# Which side chains suit a binder for methylated-DNA–protein-cysteine methyltransferase?

The target is methylated-DNA–protein-cysteine methyltransferase from bacteria.

Target sequence: MTARFESPIGRMSVTSSDQGLCYVGLPRANGRGLEGWRRRHAIEESHTVGGDSNREAIEQIVSFLDGRRERFDLALDLRGTPFQIEVYEAVASIPYGERLSYGAIADCIGRPAAVRAVGMANGANPLPLIIPCHRVVGKDGQLQGYSGGLGLKRKLLAMESASVTRQGAFL

Starting binder, 70 residues: MRIGERFKSLAERLKMFRRGAPNAIRRGDTEIAIEIYHIASVVFERTPNPDAEAKRVLLRIENELREALR

Here is the predicted structure of the unmutated complex.
Amino acid sequence: MTARFESPIGRMSVTSSDQGLCYVGLPRANGRGLEGWRRRHAIEESHTVGGDSNREAIEQIVSFLDGRRERFDLALDLRGTPFQIEVYEAVASIPYGERLSYGAIADCIGRPAAVRAVGMANGANPLPLIIPCHRVVGKDGQLQGYSGGLGLKRKLLAMESASVTRQGAFL
Amino acid sequence: MRIGERFKSLAERLKMFRRGAPNAIRRGDTEIAIEIYHIASVVFERTPNPDAEAKRVLLRIENELREALR
Repeated sequence: MTARFESPIGRMSVTSSDQGLCYVGLPRANGRGLEGWRRRHAIEESHTVGGDSNREAIEQIVSFLDGRRERFDLALDLRGTPFQIEVYEAVASIPYGERLSYGAIADCIGRPAAVRAVGMANGANPLPLIIPCHRVVGKDGQLQGYSGGLGLKRKLLAMESASVTRQGAFL
Repeated sequence: MRIGERFKSLAERLKMFRRGAPNAIRRGDTEIAIEIYHIASVVFERTPNPDAEAKRVLLRIENELREALR
């Protein structure tokens, strides 16, 4: 089941199965995102169930984008190759307001030679925001790419940094 | 699986970081090792009541980085 909604960053979509949230569509992504994901995972829409999951996901995504939430509490149906899952687990460990390089992720998953493949897996993330692929950056802080565009990646990083700075301003 | 319960326990997340920092150090990439230690420290600081295993893993990362910077 796919639901579309307006958010602080524009029109978004969420797709859920009976197992949980399986896809998040960012505004004005390169088109094809949900369609491409369905083809790769051989998913037919007739098997999608999860009305309450979509409502819960929408509420948390909007709250996150409004800066009212830093962490998500959602049931997920995360699909990918074993390598992709390793990458997403490492990316999910990056705290709000922090970032890691692609090389650091590769080292953490025990695959130091796989930096390019880490970048590809990060870019293929079906659950942006929830799995915080925007927190993975290039060496020296360069933004290498993002499914929602570099402008959005920059805005998300700036939002998270500003929130952490306000909390730590007294220190 | 539920993201709020997270993918890995605190100890498992710190062990992942403990693996990563030596890999970077062996390669001579101390900047990446420092990145990983910083993130491990933040994860530890934000977790209430860390167990003894988590504390030992963090101390190991710190010692390995200190020796590599010598």

Every structure and every effect described here is computed by a structure prediction model; nobody has measured binding.

## 1. Lys8Leu

Lys8 sits in the binder's first loop, ahead of helix 1, where it only grazes the target's Glu89. The starting design is the running best. How would you describe the impact of Lys8Leu on binding?

Positive, most likely: the prediction is plainly better, and Leu8 is carried forward. The new leucine rests against Glu89, and the binder's neighbouring Phe7 gains contact with the target's Leu76. Arg2 of the binder loses a hydrogen bond to the backbone of Asp73. A nonpolar side chain may simply be easier to bury here than a charged lysine.

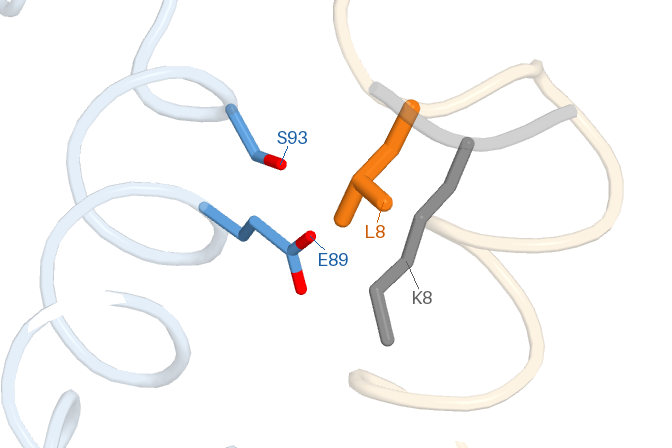
Close-up of Lys8Leu, with the old side chain in gray, the new one in orange and the target's Glu89 and Ser93 in blue. These views use one predicted model apiece and draw its polar contacts as dashes; the description keeps to bonds found in a majority of the models.

## 2. Leu8Met with Thr30Leu

This step pairs two changes. Leu8 now lies against the target's Glu89, while Thr30, at the start of helix 2, has no lasting contact with the target. Would the Leu8Met and Thr30Leu variant outcompete the running best for the target?

Plausibly not; the two are predicted to be evenly matched, and the running best stays. Met8 keeps the contact with Glu89, and Leu30 still meets nothing on the target. Phe7 gives up its contact with Ile131. Leucine and methionine are both nonpolar and similar in size, which may be why position 8 accepts either.

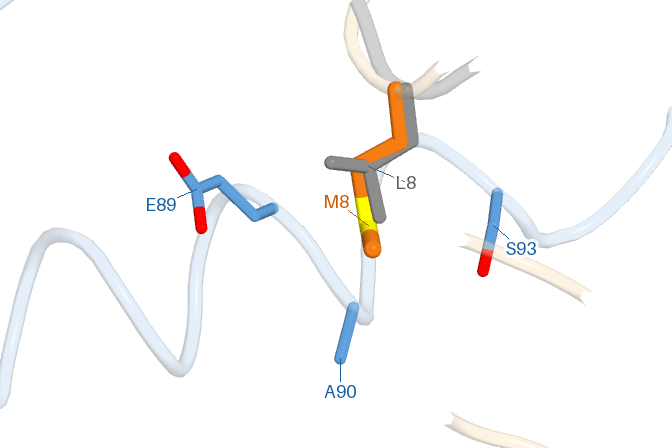
Close-up of Leu8Met, with the target's Glu89, Ala90 and Ser93.

## 3. Gly20Tyr with Glu31Asp

Gly20, in helix 1, lightly brushes the target's Asp107 and Cys108. Glu31, in helix 2, comes just within reach of the target's Lys139. How would you characterise the impact of changing both, Gly20Tyr and Glu31Asp, on the bound state?

The bound state is predicted to be essentially unaltered, so neither change is kept. Tyr20 does lie against Asp107, Ile109 and Gly110, and the binder's Phe17, Arg27 and Glu35 pick up contacts with Ser93, Pro112 and Leu100. In exchange, Asp31 has no lasting contact and Leu8 loses Glu89. Perhaps the gains and losses cancel, though the contacts alone can't settle it.

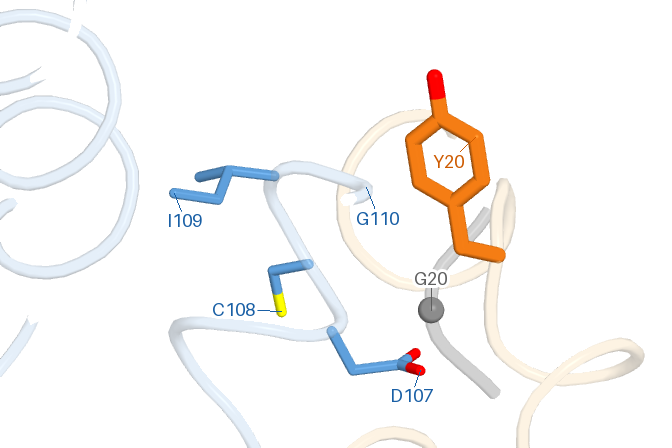
Close-up of Gly20Tyr, with the target's Asp107, Cys108, Ile109 and Gly110.

## 4. Arg2Tyr with Lys15Arg

Arg2 is in the first loop and Lys15 is in helix 1. In the running best, neither holds a lasting contact with the target. Is the combination of Arg2Tyr and Lys15Arg likely to be harmful to binding?

No, likely neutral: the prediction is about level, and the running best is unchanged. Neither Tyr2 nor Arg15 finds a steady partner on the target. Where a side chain makes no contact before or after, there may be little for a change to improve or spoil.

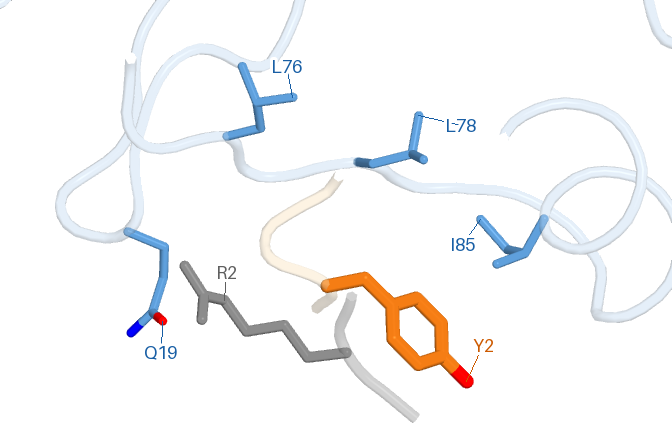
Close-up of Arg2Tyr, with the target's Gln19, Leu76, Leu78 and Ile85.

## 5. Ile3Gly with Arg46Lys

Ile3, in the first loop, touches the target's Leu76 only lightly. Arg46, in helix 2, is busier: its side chain hydrogen-bonds to the backbone of Tyr96 and forms a salt bridge with Glu98. How would you describe the impact of Ile3Gly and Arg46Lys together on binding?

Negligible, most likely, and the running best stays as it was. Gly3 pairs backbone to backbone with the target's Leu74. Lys46 rests against Pro95, without the two polar contacts the arginine had. Lysine keeps the positive charge, which may soften that loss, but the two effects can't be separated here.

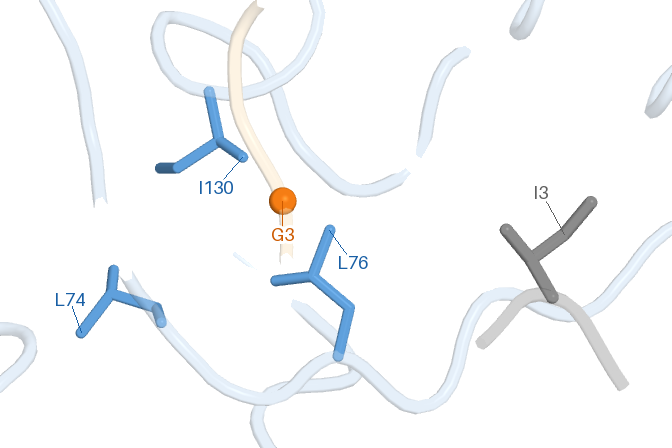
Close-up of Ile3Gly, with the old binder laid onto the new pose and the target's Leu74, Leu76 and Ile130 shown.

## 6. Phe7Leu

Phe7, in the first loop, sits against the target's Leu76, Ala92 and Ile131. Would the Phe7Leu variant outcompete the running best for the target?

Plausibly not; they look evenly matched in the prediction, and Phe7 remains. Leu7 meets Glu89 and Ala92 instead. Elsewhere, the side chains of Arg2 and Asn23 gain hydrogen bonds to the backbone of Asp73 and Asp107. Leucine is smaller but still nonpolar, which may be enough in this version of the binder.

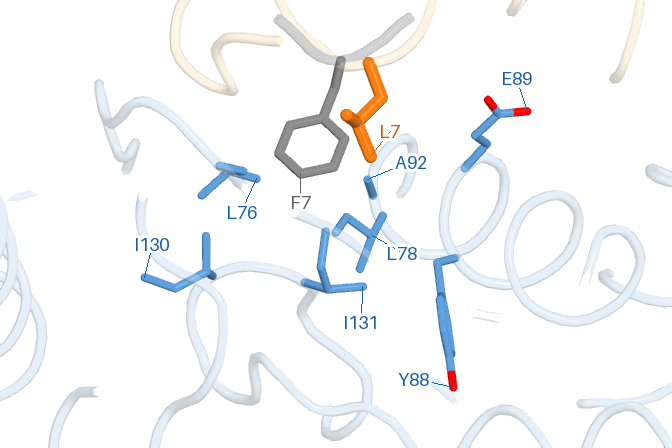
Close-up of Phe7Leu, with the target's Leu76, Leu78, Tyr88, Glu89, Ala92, Ile130 and Ile131.

## 7. Gly20His

This step returns to Gly20 in helix 1, which still only skims the target's Asp107 and Cys108. How would you characterise the impact of Gly20His on the bound state?

The bound state is predicted to be destabilised, and glycine stays. This happens even though His20 touches both Asp107 and Cys108 and its side chain hydrogen-bonds to their backbone. Arg2, Arg27 and Glu35 also gain contacts, with Ala75, Pro112 and Ala104. Meanwhile Leu8 loses Glu89, Met16 loses Ala90 and Ile36 loses Ala104. The new polar contacts may not repay that lost packing by nonpolar side chains.

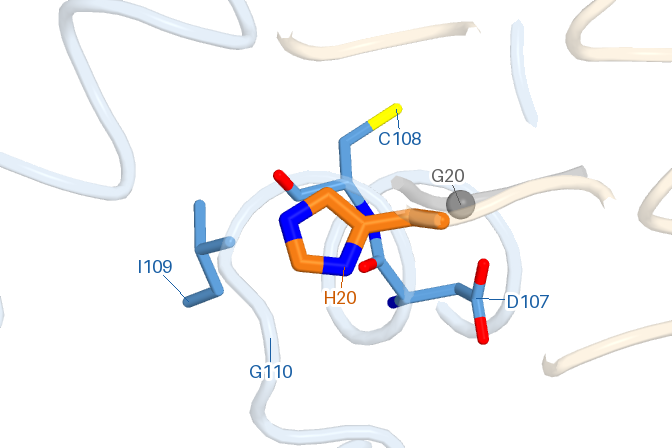
Close-up of Gly20His, with the target's Asp107, Cys108, Ile109 and Gly110.

## 8. Arg27Phe with Val42Ile

Arg27, in helix 1, forms a salt bridge with the target's Asp107. Val42, in helix 2, lies against Pro95 and Glu98. Is changing both, Arg27Phe and Val42Ile, likely to be harmful to binding?

Yes, likely harmful, and by a large margin in the prediction; the running best stands. The model finds no trustworthy placement for this variant, so there are no new contacts to read. Phenylalanine has no charge with which to answer Asp107, which may matter, but the pair was never split, so the blame can't be assigned.

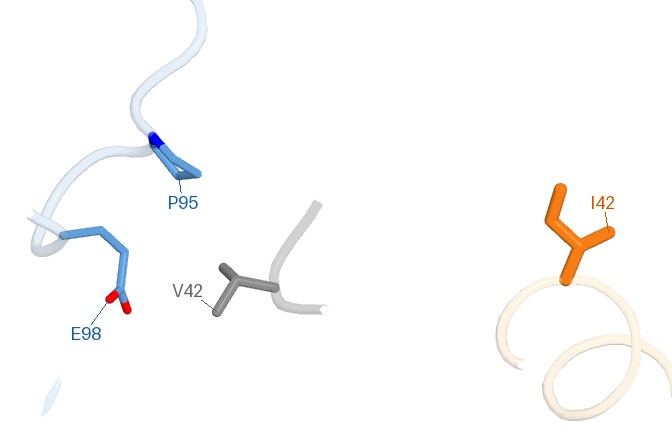
Close-up of Val42Ile, with the variant laid onto the earlier design's pose and the target's Pro95 and Glu98 shown.

## 9. Arg6Asn with Asn23Ile

Arg6, in the first loop, has no steady contact with the target. Asn23, in helix 1, just reaches Asp107. How would you describe the impact of Arg6Asn and Asn23Ile together on binding?

Positive, most likely: the prediction is plainly better, and both Asn6 and Ile23 are carried forward. Ile23 now rests against Asp107 and Pro112, while Asn6 still touches nothing. Arg2 gains a salt bridge with the target's Glu56 and a hydrogen bond to the backbone of Asp73. The nonpolar contact between Ile23 and Pro112 may help, but the credit belongs to the pair.

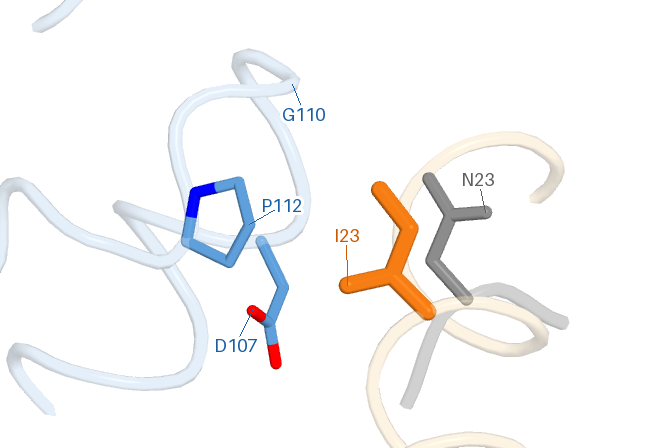
Close-up of Asn23Ile, with the target's Asp107, Gly110 and Pro112.

## 10. Phe7Leu, on the new background

The change from step 6 comes round again, now alongside Asn6 and Ile23. In this running best, Phe7 reaches the target's Leu76, Leu78, Tyr88, Glu89 and Ala92. Would the Phe7Leu variant outcompete the running best for the target?

No, plausibly it would lose, and heavily, according to the prediction. Phe7 stays. The variant has no dependable predicted pose, so what Leu7 would touch is unknown. Leucine is smaller and lacks the aromatic ring, so it may fill this broader contact less well. Why the same swap looked harmless earlier is not something the contacts explain.

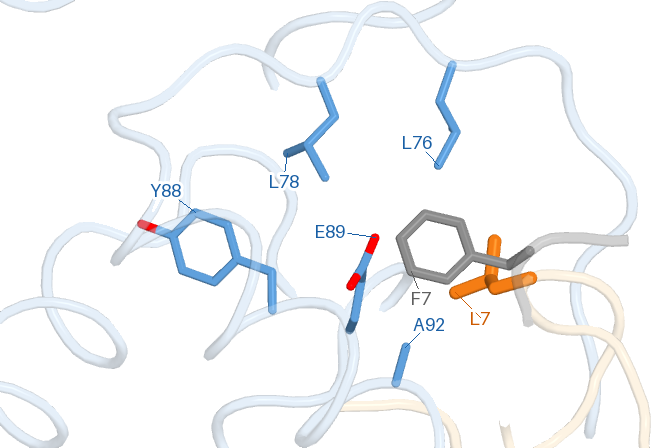
Close-up of Phe7Leu, with the variant laid onto the earlier design's pose and the target's Leu76, Leu78, Tyr88, Glu89 and Ala92 shown.

## 11. Ala24Lys

Ala24 follows Ile23 in helix 1 and makes only slight contact with the target's Asp107. How would you characterise the impact of Ala24Lys on the bound state?

The bound state is predicted to be strongly destabilised, and alanine is kept. No reliable pose emerges, so Lys24 has no contacts to report. On charge alone, a lysine near Asp107 ought to be welcome. The extra size may be the trouble instead, though nothing in the contacts confirms it.

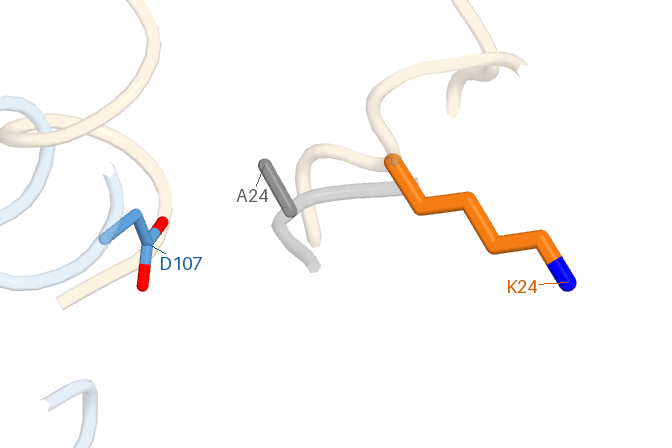
Close-up of Ala24Lys, with the variant laid onto the earlier design's pose and the target's Asp107 shown.

## 12. Met16Phe with Ile23Asn

Both residues are in helix 1. Met16 lies against the target's Ala90 and Cys108, and Ile23 against Asp107 and Pro112. The second change restores the asparagine of the starting design. Is making both, Met16Phe and Ile23Asn, likely to be harmful to binding?

Yes, likely harmful: the prediction is plainly worse, and the running best holds. Phe16 keeps the old contacts and adds Glu89. Asn23 touches Asp107 and its side chain hydrogen-bonds to that residue's backbone, but Pro112 is lost. Phe17 gains Ser93, while Arg2 loses its links to Glu56 and Asp73, and Phe7 loses Leu78. Less nonpolar contact at position 23 may contribute, but the two changes aren't separated.

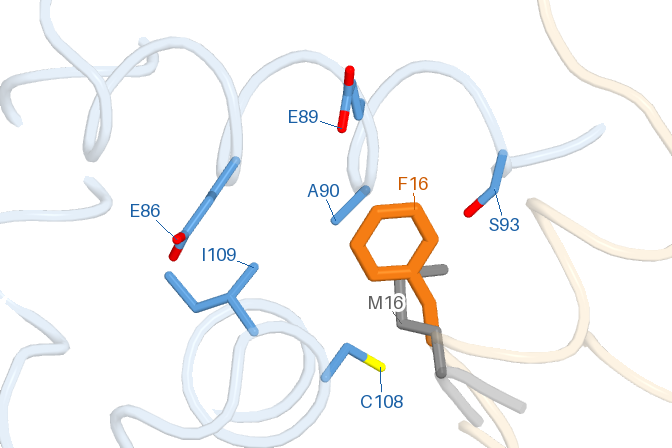
Close-up of Met16Phe, with the target's Glu86, Glu89, Ala90, Ser93, Cys108 and Ile109.

## 13. Ala24Ser

Ala24 is tested again, still in light contact with the target's Asp107. This time the replacement is small. How would you describe the impact of Ala24Ser on binding?

Negative, most likely, and the predicted drop is large. Alanine remains. Once more the model commits to no pose, leaving Ser24 without readable contacts. Serine is only slightly larger than alanine, so if size is the problem, this spot has very little room to spare. That remains a guess.

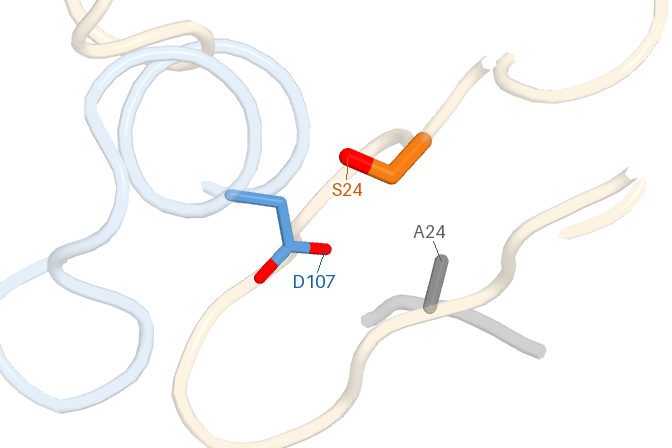
Close-up of Ala24Ser, with the variant laid onto the earlier design's pose and the target's Asp107 shown.

## 14. Ala24Ile with Glu35Ala

Ala24 keeps its faint contact with Asp107. Glu35, in helix 2, hydrogen-bonds through its side chain to both the backbone and the side chain of the target's Ser101. Would the Ala24Ile and Glu35Ala variant outcompete the running best for the target?

No, plausibly it would lose by a wide margin, so both original residues stay. The predicted placement is too uncertain to give contacts for Ile24 or Ala35. Alanine's side chain can't form the hydrogen bonds that Glu35 makes, which may add to the harm, but either change could be responsible.

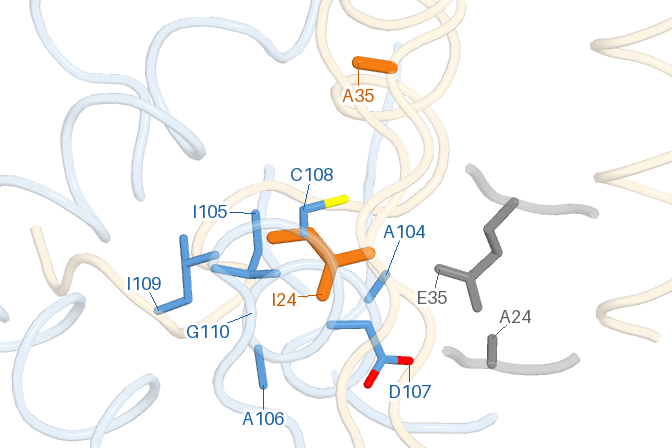
Close-up of Glu35Ala and Ala24Ile, with the variant laid onto the earlier design's pose and the target's Ala104, Ile105, Ala106, Asp107, Cys108, Ile109 and Gly110 shown.

## 15. Ile3Ala with Leu14Met

Ile3 is now well engaged: it lies against the target's Phe72, Leu74, Leu76 and Ile130, and pairs backbone to backbone with Leu74. Leu14, in helix 1, has no steady contact. How would you characterise the impact of Ile3Ala and Leu14Met on the bound state?

The bound state is predicted to be stabilised, a plain gain, and both Ala3 and Met14 are carried forward. Yet Ala3 merely skims Leu74 and Leu76, and Met14 touches nothing. Arg2 loses its salt bridge with Glu56, and Phe17 loses Cys108. The contacts don't explain this improvement, and the two changes share it.

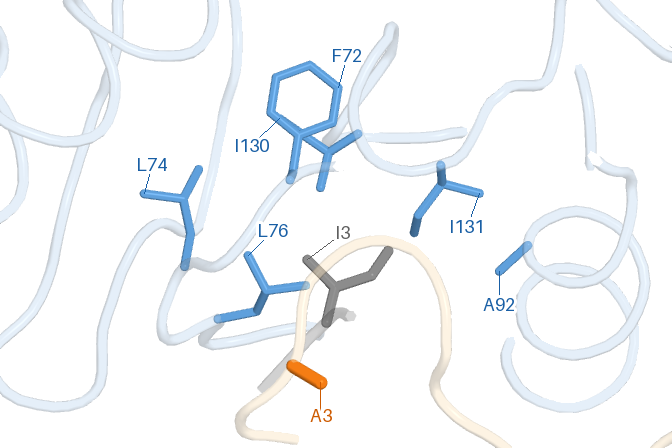
Close-up of Ile3Ala, with the target's Phe72, Leu74, Leu76, Ala92, Ile130 and Ile131.

## 16. Arg2Ser with Arg46Ile

Arg2 lightly touches the target's Leu74, Ala75 and Leu76. Arg46 hydrogen-bonds through its side chain to the backbone of Tyr96 and forms a salt bridge with Glu98. Is changing both, Arg2Ser and Arg46Ile, likely to be harmful to binding?

Yes, likely very harmful in the prediction, and both arginines stay. No firm pose results, so the new side chains have no contacts to describe. Isoleucine can't replace Arg46's charge or its hydrogen bond, which may be part of the cause, though Arg2Ser changes at the same time.

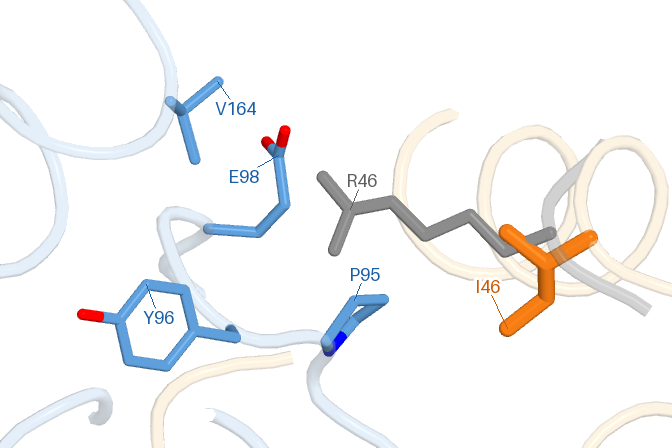
Close-up of Arg46Ile, with the variant laid onto the earlier design's pose and the target's Pro95, Tyr96, Glu98 and Val164 shown.

## Which design comes out best?

The overall best is the design from step 15, carrying Ala3, Asn6, Leu8, Met14 and Ile23. It is predicted to be far better than the start, with a confidently modelled interface.

Final design: MRAGENFLSLAERMKMFRRGAPIAIRRGDTEIAIEIYHIASVVFERTPNPDAEAKRVLLRIENELREALR

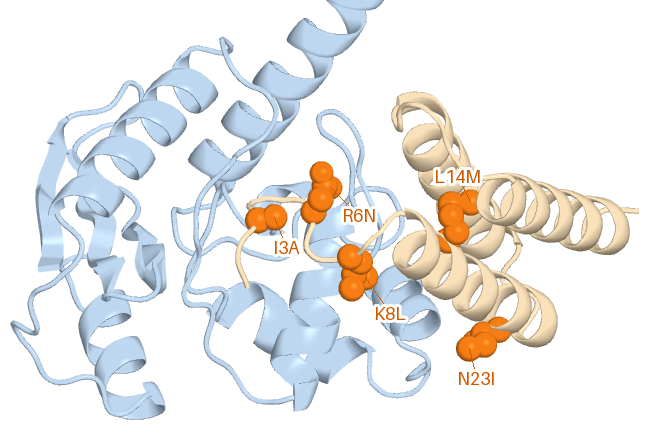
The whole final complex, with the target in pale blue, the binder in pale orange and the side chains that differ from the start as orange spheres.

## What does this target want from a binder?

In the first loop, the predictions favor nonpolar side chains at positions 7 and 8, facing Leu76, Leu78, Tyr88, Glu89 and Ala92. Leucine or methionine serves at 8. Phenylalanine is the safer choice at 7, since leucine is level in one background and far worse in another. Position 3 seems not to need a large side chain.

In helix 1, Met16 meets Ala90 and Cys108. Isoleucine at 23, against Asp107 and Pro112, looks favorable, though it was only tested alongside other changes. Keeping Arg27 opposite Asp107 is prudent for the same reason. Position 24 gives the most consistent warning: lysine, serine and, in a pair, isoleucine all fare far worse than alanine. At position 20, tyrosine brings no clear gain and histidine is worse, even with added contacts.

In helix 2, Ile32, Ile36, Ile39, Val42 and Val43 supply a nonpolar face for the stretch from Pro95 to Cys108. Glu35 bonds to Ser101, and Arg46 holds Tyr96 and Glu98. Losing either polar residue coincides with a large predicted drop, always with a second change present, while lysine at 46 appears tolerable.

What the predictions advise against is adding size at position 24, giving up charge at 27 or 46 without testing it alone, and judging a change by its number of contacts.